A minibinder and its variants against PdxH

The starting design is a three-helix minibinder of 64 residues that sits against the N-terminal helix of bacterial pyridoxamine 5'-phosphate oxidase, PdxH. All structures and binding outcomes here come from computation, and none has been measured.

Target sequence: MKALKFYFENTKGTGVLATADSSGKVDAAIYSRPHFLEADQLAFIMRDRLTHQNLTSNPHATFLFIENGPGYKGKRLFLKKVKEEENPELVGKIKRRRYTDDKQEPRFLVYFTLEKQLPLIGDGTD

Starting design: NLSIAEVQRTFEIILKAYEALEALYARSSGEARARVQKMFKRLEAFERFAKEREWLKTEAEANQ

Modelled complex:
Amino acid sequence: MKALKFYFENTKGTGVLATADSSGKVDAAIYSRPHFLEADQLAFIMRDRLTHQNLTSNPHATFLFIENGPGYKGKRLFLKKVKEEENPELVGKIKRRRYTDDKQEPRFLVYFTLEKQLPLIGDGTD
Amino acid sequence: NLSIAEVQRTFEIILKAYEALEALYARSSGEARARVQKMFKRLEAFERFAKEREWLKTEAEANQ
Repeated sequence: MKALKFYFENTKGTGVLATADSSGKVDAAIYSRPHFLEADQLAFIMRDRLTHQNLTSNPHATFLFIENGPGYKGKRLFLKKVKEEENPELVGKIKRRRYTDDKQEPRFLVYFTLEKQLPLIGDGTD
Repeated sequence: NLSIAEVQRTFEIILKAYEALEALYARSSGEARARVQKMFKRLEAFERFAKEREWLKTEAEANQ
């Protein structure tokens, strides 16, 4: 997990988190780079939207990360939800941030284990 | 003071070093694992040094 933490801390890009409900209906949404708060786990901050709702009945997710720049470099991370934490504790763990458009909408810090990692394109070639 | 290419090379060296140490850690135990843990600490120190020297891209530079 230290290599992956270093990678995301030093690599700019766009992330998409894909989830599905229990019947397999797929959703994909934009997410920022993951947080590395506990050993061998990574976490995403999310609102109570379709991504979070899907993870309640189906713990599997894929994070598609596309690096800025040419060549479609990046990673695909295959994840399994293991736990979550609710706001307001989230403000204390990540950063102390409030702004008016936040309006007490609940936030969740959702933790995942990494099951598999692949490059964005191809079979693992650079 | 490093070029863009040199900054990228520094990133790749550190990333590959972390990957190698993680592979060794997974296969090691006892004294060998303790040595690998010391190597992680040295790599983390080098990473901090590289960041201080601007040998790694910052979040602000990536947004420009």

The binder's Phe11, Ile14, Leu15, Tyr18, Glu47 and Leu56 gather around target Phe6, while its Glu22 hydrogen-bonds to the backbone at the start of the target helix. Binder Glu44, Lys51 and Glu59 form salt bridges with target Lys2, Glu9 and Arg33, respectively. Every change is made in the binder, and each mutant is built on and compared with the template, meaning the best design so far.

What happens on changing Phe11 to Ile and Glu22 to Leu? Phe11 rests on target Phe6 and Asn10, and Glu22 bonds to the backbone of target Met1, Lys2 and Ala3. The mutant is predicted to bind far more weakly and has no reliable pose, so its contacts are unknown. Leucine's side chain cannot accept hydrogen bonds, which may contribute.

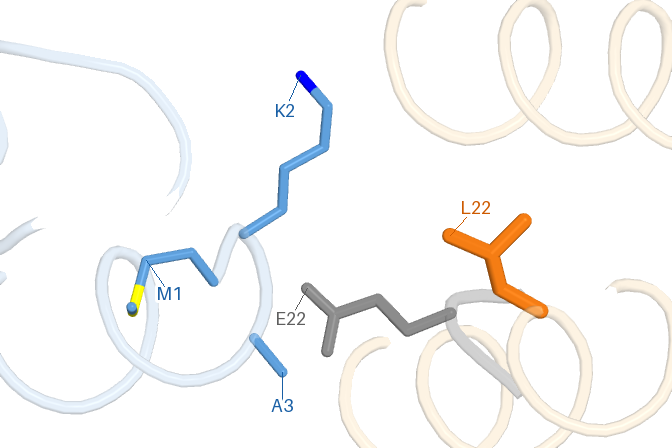
Glu22 to Leu, overlaid on the template's pose, with the old side chain gray, the new one orange and target Met1, Lys2 and Ala3 blue. Throughout, dashed lines are the polar contacts of just the one model drawn; some don't hold up in repeat predictions, and the text doesn't count them.

What about Phe11 to Val with Leu56 to Val? Both original residues touch target Phe6. Predicted binding is much weaker, and the binder's placement is uncertain. Valine is still hydrophobic but may be too short to enclose the ring.

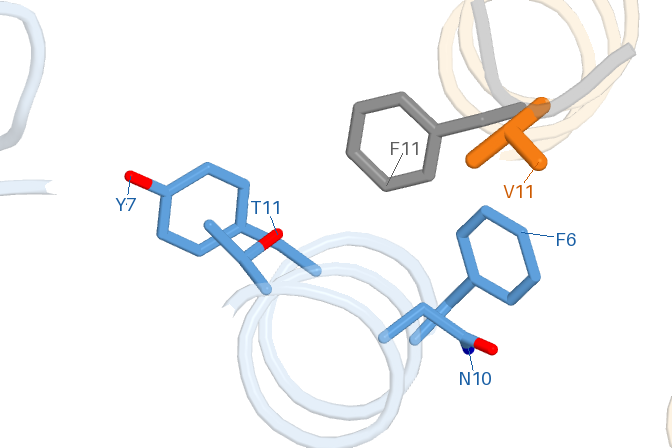
Phe11 to Val on the template's pose, beside target Phe6, Tyr7 and Asn10.

How do Phe40 to Val and Asn63 to His fare? Phe40 lies against target Lys2, and Asn63 grazes target Lys12. This pair is predicted to bind far more weakly, with no settled pose. Valine may give the lysine's long carbon chain less support.

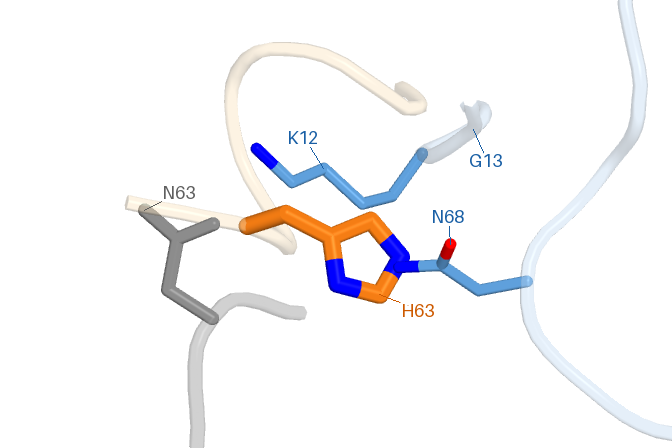
Asn63 to His on the template's pose, near target Lys12, Gly13 and Asn68.

What follows from Glu22 to Gln and Glu47 to Asp? Glu22 holds the target's first backbone groups, while Glu47 touches target Phe6 near the like-charged target Glu9. The mutant is predicted to bind much more weakly and cannot be placed reliably. Glutamine gives up a negative charge suited to the start of a helix, and aspartate keeps one that Glu9 may repel.

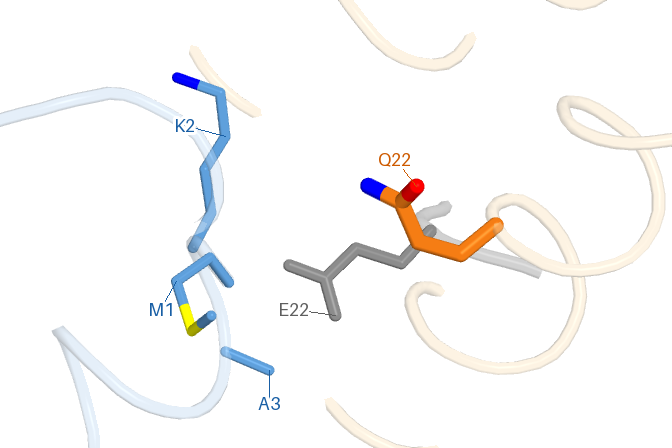
Glu22 to Gln on the template's pose, beside target Met1, Lys2 and Ala3.

What of Phe11 to Asn, Glu22 to Trp and Lys57 to Gln? Phe11 meets target Phe6 and Asn10, Glu22 caps the target helix, and Lys57 brushes target Asn10. Far weaker binding is predicted, without a clear pose. Losing both an aromatic contact and the acidic cap is a plausible cause.

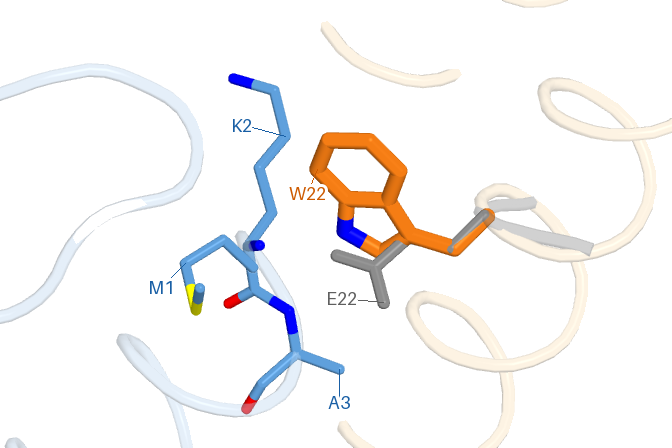
Glu22 to Trp on the template's pose, beside target Met1, Lys2 and Ala3.

What do Glu31 to Lys and Ala62 to Leu do? Neither original residue has a steady target contact. The mutant is predicted to bind more tightly and becomes the template. Leu62 reaches target Asn10, Thr11 and Lys12, although binder Glu59 loses its bridge to target Arg33. Lys31 makes no lasting contact, so the added leucine packing is the likelier explanation, but neither change is tested alone.

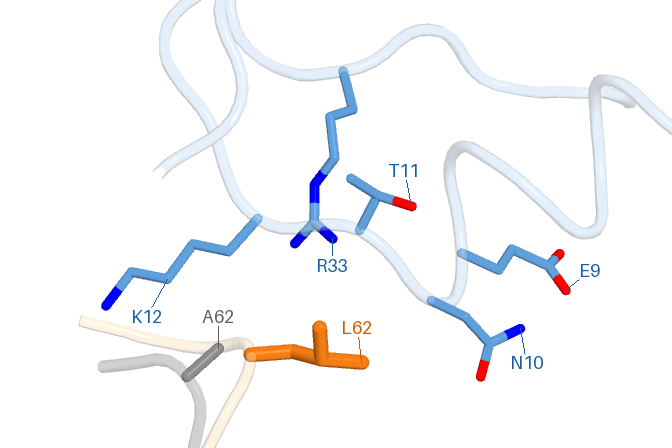
Ala62 to Leu, with target Asn10, Thr11, Lys12 and Arg33.

How does the template respond to Ile14 to Phe, Leu15 to Asn and Glu47 to Met? All three positions touch target Phe6, and Leu15 also meets target Ala3 and Tyr7. The result is predicted to bind far more weakly, with no dependable pose. Crowding at 14 or a polar group at 15 could spoil the hydrophobic patch.

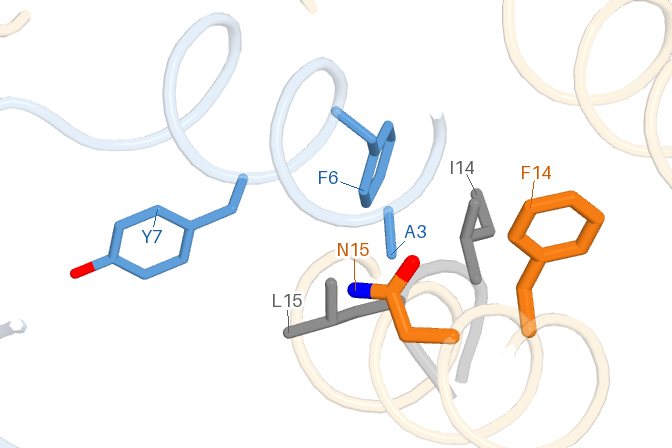
Leu15 to Asn and Ile14 to Phe on the template's pose, with target Ala3, Phe6 and Tyr7.

And Glu47 to Ala with Leu62 to Lys? Glu47 borders target Phe6 and Glu9, and Leu62 lies along target Asn10 to Lys12. Modelled binding is much weaker, and no clear pose emerges. Alanine may leave a gap beside Phe6, and lysine may be repelled by target Lys12.

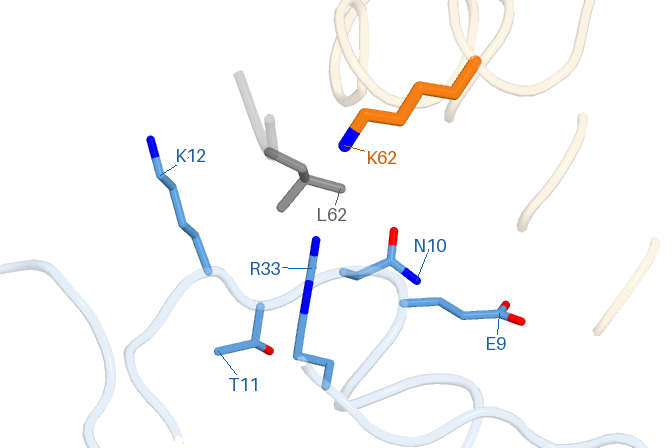
Leu62 to Lys on the template's pose, near target Asn10, Thr11, Lys12 and Arg33.

What comes of Ile14 to Val and Leu15 to Pro? Both original side chains help surround target Phe6. This mutant is predicted to bind far more weakly, its position unresolved. Proline probably distorts the binder's first helix, while valine trims its packing surface.

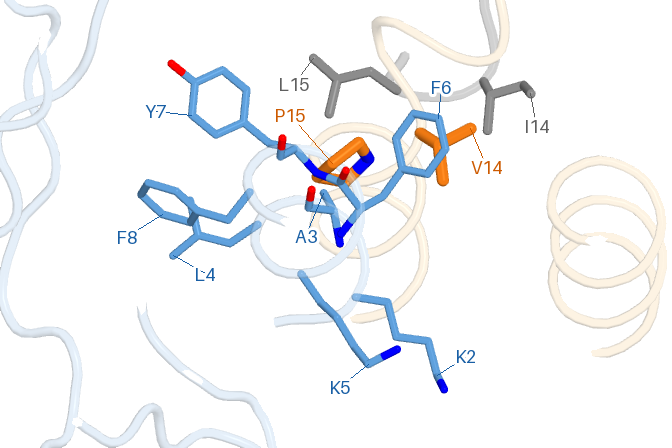
Leu15 to Pro and Ile14 to Val on the template's pose, facing target Lys2 through Phe8.

What is the effect of Phe40 to Trp and Leu56 to Phe? Phe40 contacts target Lys2, and Leu56 contacts target Phe6. Much weaker binding is predicted, with no trustworthy pose. The larger side chains may not fit the available space.

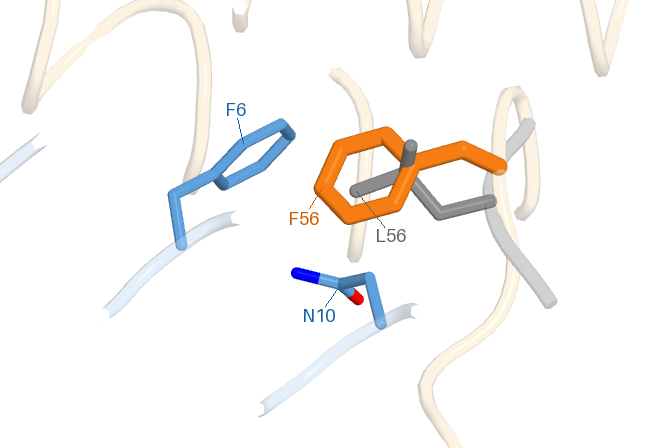
Leu56 to Phe, beside target Phe6 and Asn10.

What happens with Lys16 to Arg and Phe49 to Leu? Neither position touches the target consistently. The mutant is predicted to bind more tightly, and both changes carry forward. The new residues make no steady target contact either, so the contacts do not explain the gain.

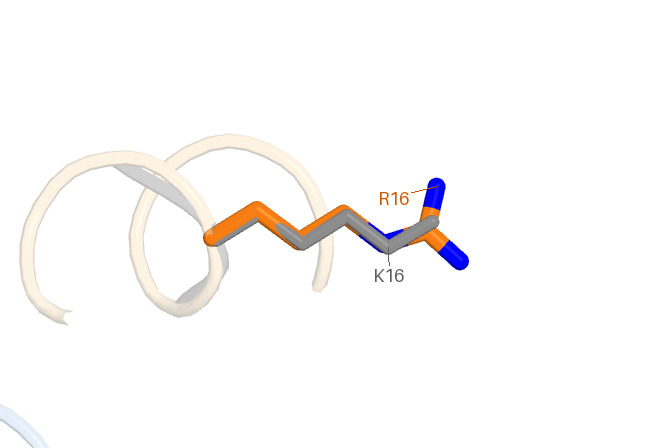
Lys16 to Arg, with no target residue near enough to draw.

How about Phe11 to Arg, Glu19 to Met and Lys51 to Tyr? In this template Phe11 meets target Phe6, Tyr7 and Asn10, Glu19 skims target Ala3, and Lys51 hydrogen-bonds to target Asn10. The combination is predicted to bind far more weakly and lacks a reliable pose. A charge among the target's aromatic rings may be costly, as may removing the lysine.

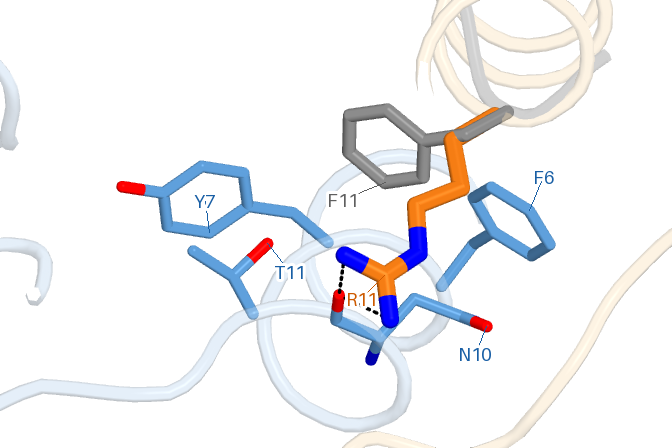
Phe11 to Arg, with target Phe6, Tyr7 and Asn10.

Where do Leu15 to Trp, Glu47 to Tyr and Lys51 to Thr lead? Leu15 nestles among target Ala3, Phe6 and Tyr7, Glu47 touches target Phe6, and Lys51 bonds to target Asn10. Predicted binding falls sharply, leaving the pose uncertain. The bulky new rings could crowd the target helix.

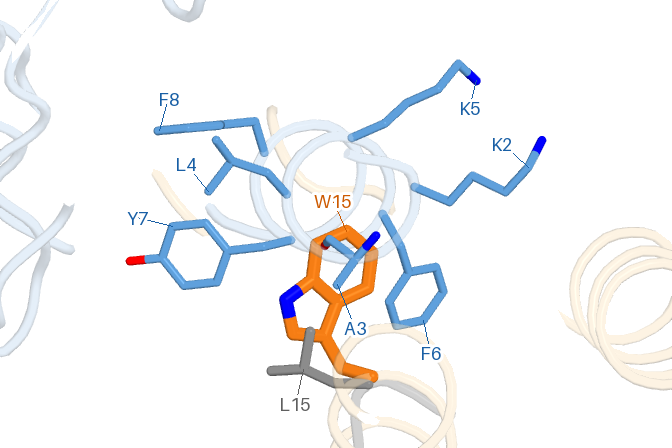
Leu15 to Trp on the template's pose, facing target Lys2 through Phe8.

What results from Val7 to Lys, Glu22 to Asp and Glu47 to Asn? Val7 has no steady target contact, Glu22 caps the target helix, and Glu47 sits by target Phe6 and Glu9. This mutant is predicted to bind more tightly and becomes the template. Asp22 keeps the backbone hydrogen bonds, Asn47 still touches Phe6, and Lys7 finds no regular partner. Binder Lys51 and Glu59 gain salt bridges to target Glu9 and Lys12, and binder Glu19 settles against target Ala3. In exchange, binder Glu44 loses its bridge to target Lys2, Leu62 its contact with target Thr11, and Gln64 its backbone hydrogen bond to target Lys12. Relieving repulsion near Glu9 while keeping an acidic cap may explain the gain, though no change is isolated.

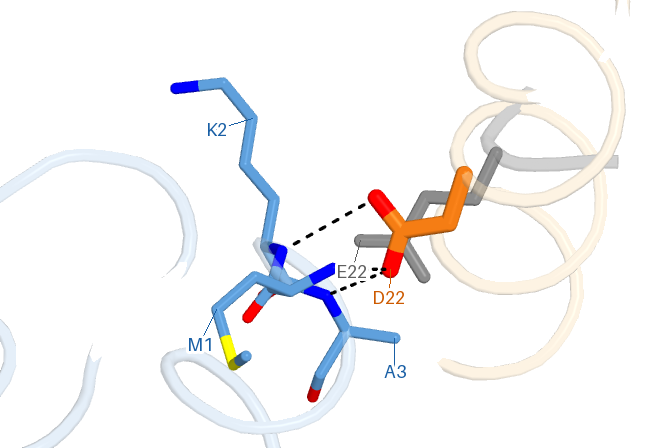
Glu22 to Asp, with target Met1, Lys2 and Ala3.

What about Phe11 to Ala and Glu19 to Asp? Phe11 covers target Phe6, Tyr7 and Asn10, and Glu19 rests on target Ala3. The pair is predicted to bind far more weakly. Ala11 only grazes Phe6, and Asp19 hardly reaches Ala3. Binder Asp22 loses its packing against target Met1, while Asn63 gains a hydrogen bond to target Lys12. The lost packing probably outweighs that bond.

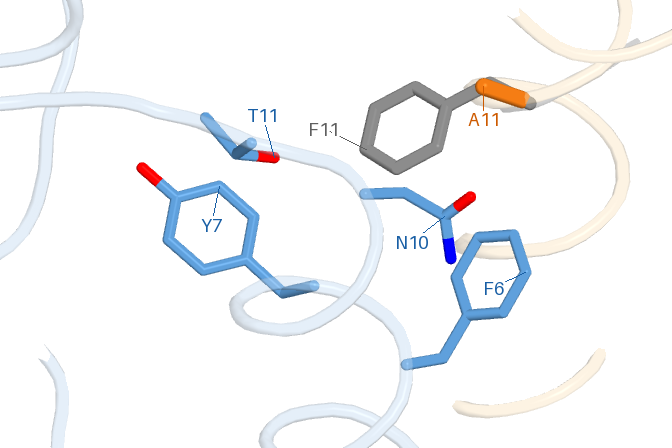
Phe11 to Ala, with target Phe6, Tyr7 and Asn10.

How do Phe11 to Glu and Leu49 to Phe compare with the template? Phe11 spans target Phe6, Tyr7 and Asn10, whereas Leu49 has no steady target contact. Much weaker binding is predicted. Glu11 retains only the Phe6 contact, suggesting that a carboxylate is a poor substitute for the ring, although restoring Phe49 may also matter.

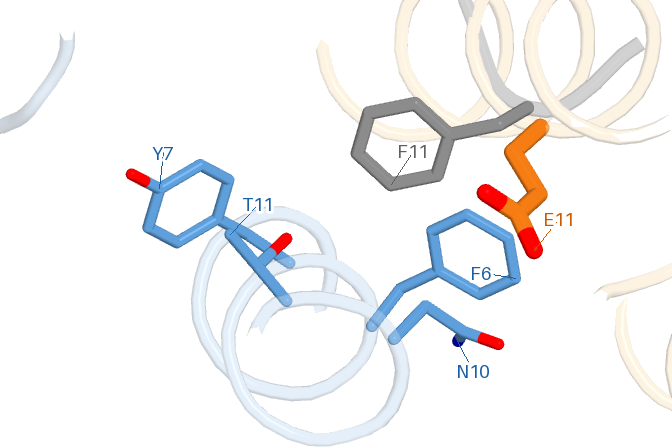
Phe11 to Glu, with target Phe6, Tyr7 and Asn10.

What do Ile14 to Met, Tyr18 to Val and Glu44 to Trp bring? Ile14 touches target Phe6, Tyr18 covers target Lys2, Ala3 and Phe6, and Glu44 now just brushes target Lys2. The mutant is predicted to bind far more weakly, with no settled placement. Valine probably cannot replace the tyrosine's broad surface.

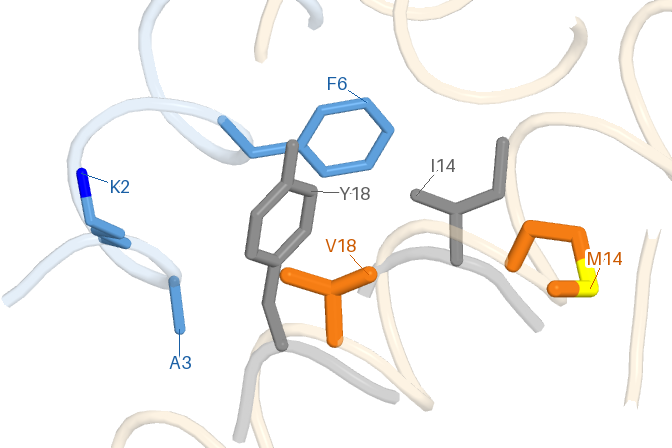
Tyr18 to Val and Ile14 to Met on the template's pose, with target Lys2, Ala3 and Phe6.

What happens with Asp22 to Pro and Phe40 to Asp? Asp22 caps the target helix, and Phe40 supports target Lys2. This mutant is predicted to bind much more weakly and has no dependable pose. Proline cannot supply the capping side chain, and aspartate removes a hydrophobic surface, so either could be responsible.

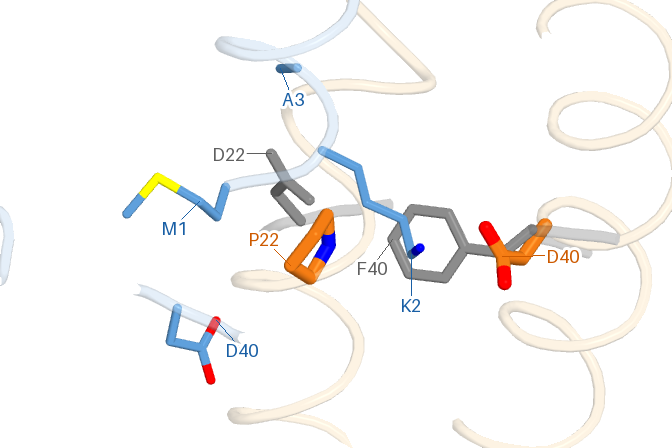
Asp22 to Pro and Phe40 to Asp on the template's pose, with target Met1, Lys2 and Ala3.

The best design overall carries Val7 to Lys, Lys16 to Arg, Glu22 to Asp, Glu31 to Lys, Glu47 to Asn, Phe49 to Leu and Ala62 to Leu. It is predicted to bind far more tightly than the start, with a confidently modelled interface.

Final design: NLSIAEKQRTFEIILRAYEALDALYARSSGKARARVQKMFKRLEAFNRLAKEREWLKTEAELNQ

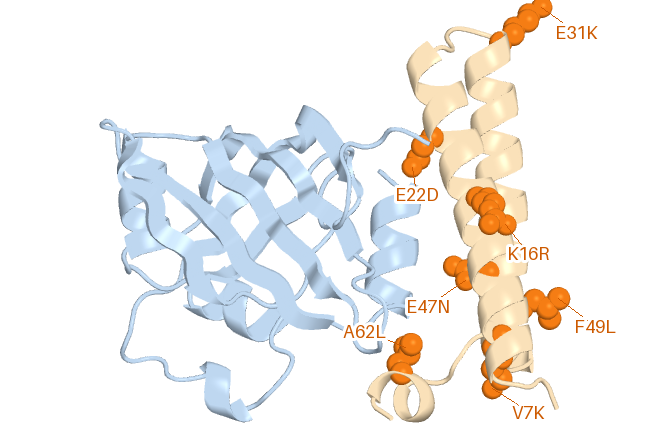
The final complex, with the target pale blue, the binder pale orange and side chains that differ from the start as orange spheres.

What does this target want from a binder? The predictions favor a close-fitting hydrophobic patch around target Phe6, formed by aromatic Phe11 and Tyr18 and aliphatic Ile14, Leu15 and Leu56, with binder Phe40 against target Lys2. They also favor an acid at binder position 22 to cap the target helix. Along the edge, the preferred combination has neutral Asn47 beside target Phe6, Lys51 paired with target Glu9, and Glu59 and Leu62 at target Lys12.

Because the changes come in groups, the cautions for single positions are inferences. The predictions argue against replacing the ring at binder position 11, shrinking or enlarging the patch's side chains, removing the charge at 22, placing lysine at 62, or putting proline in the first helix.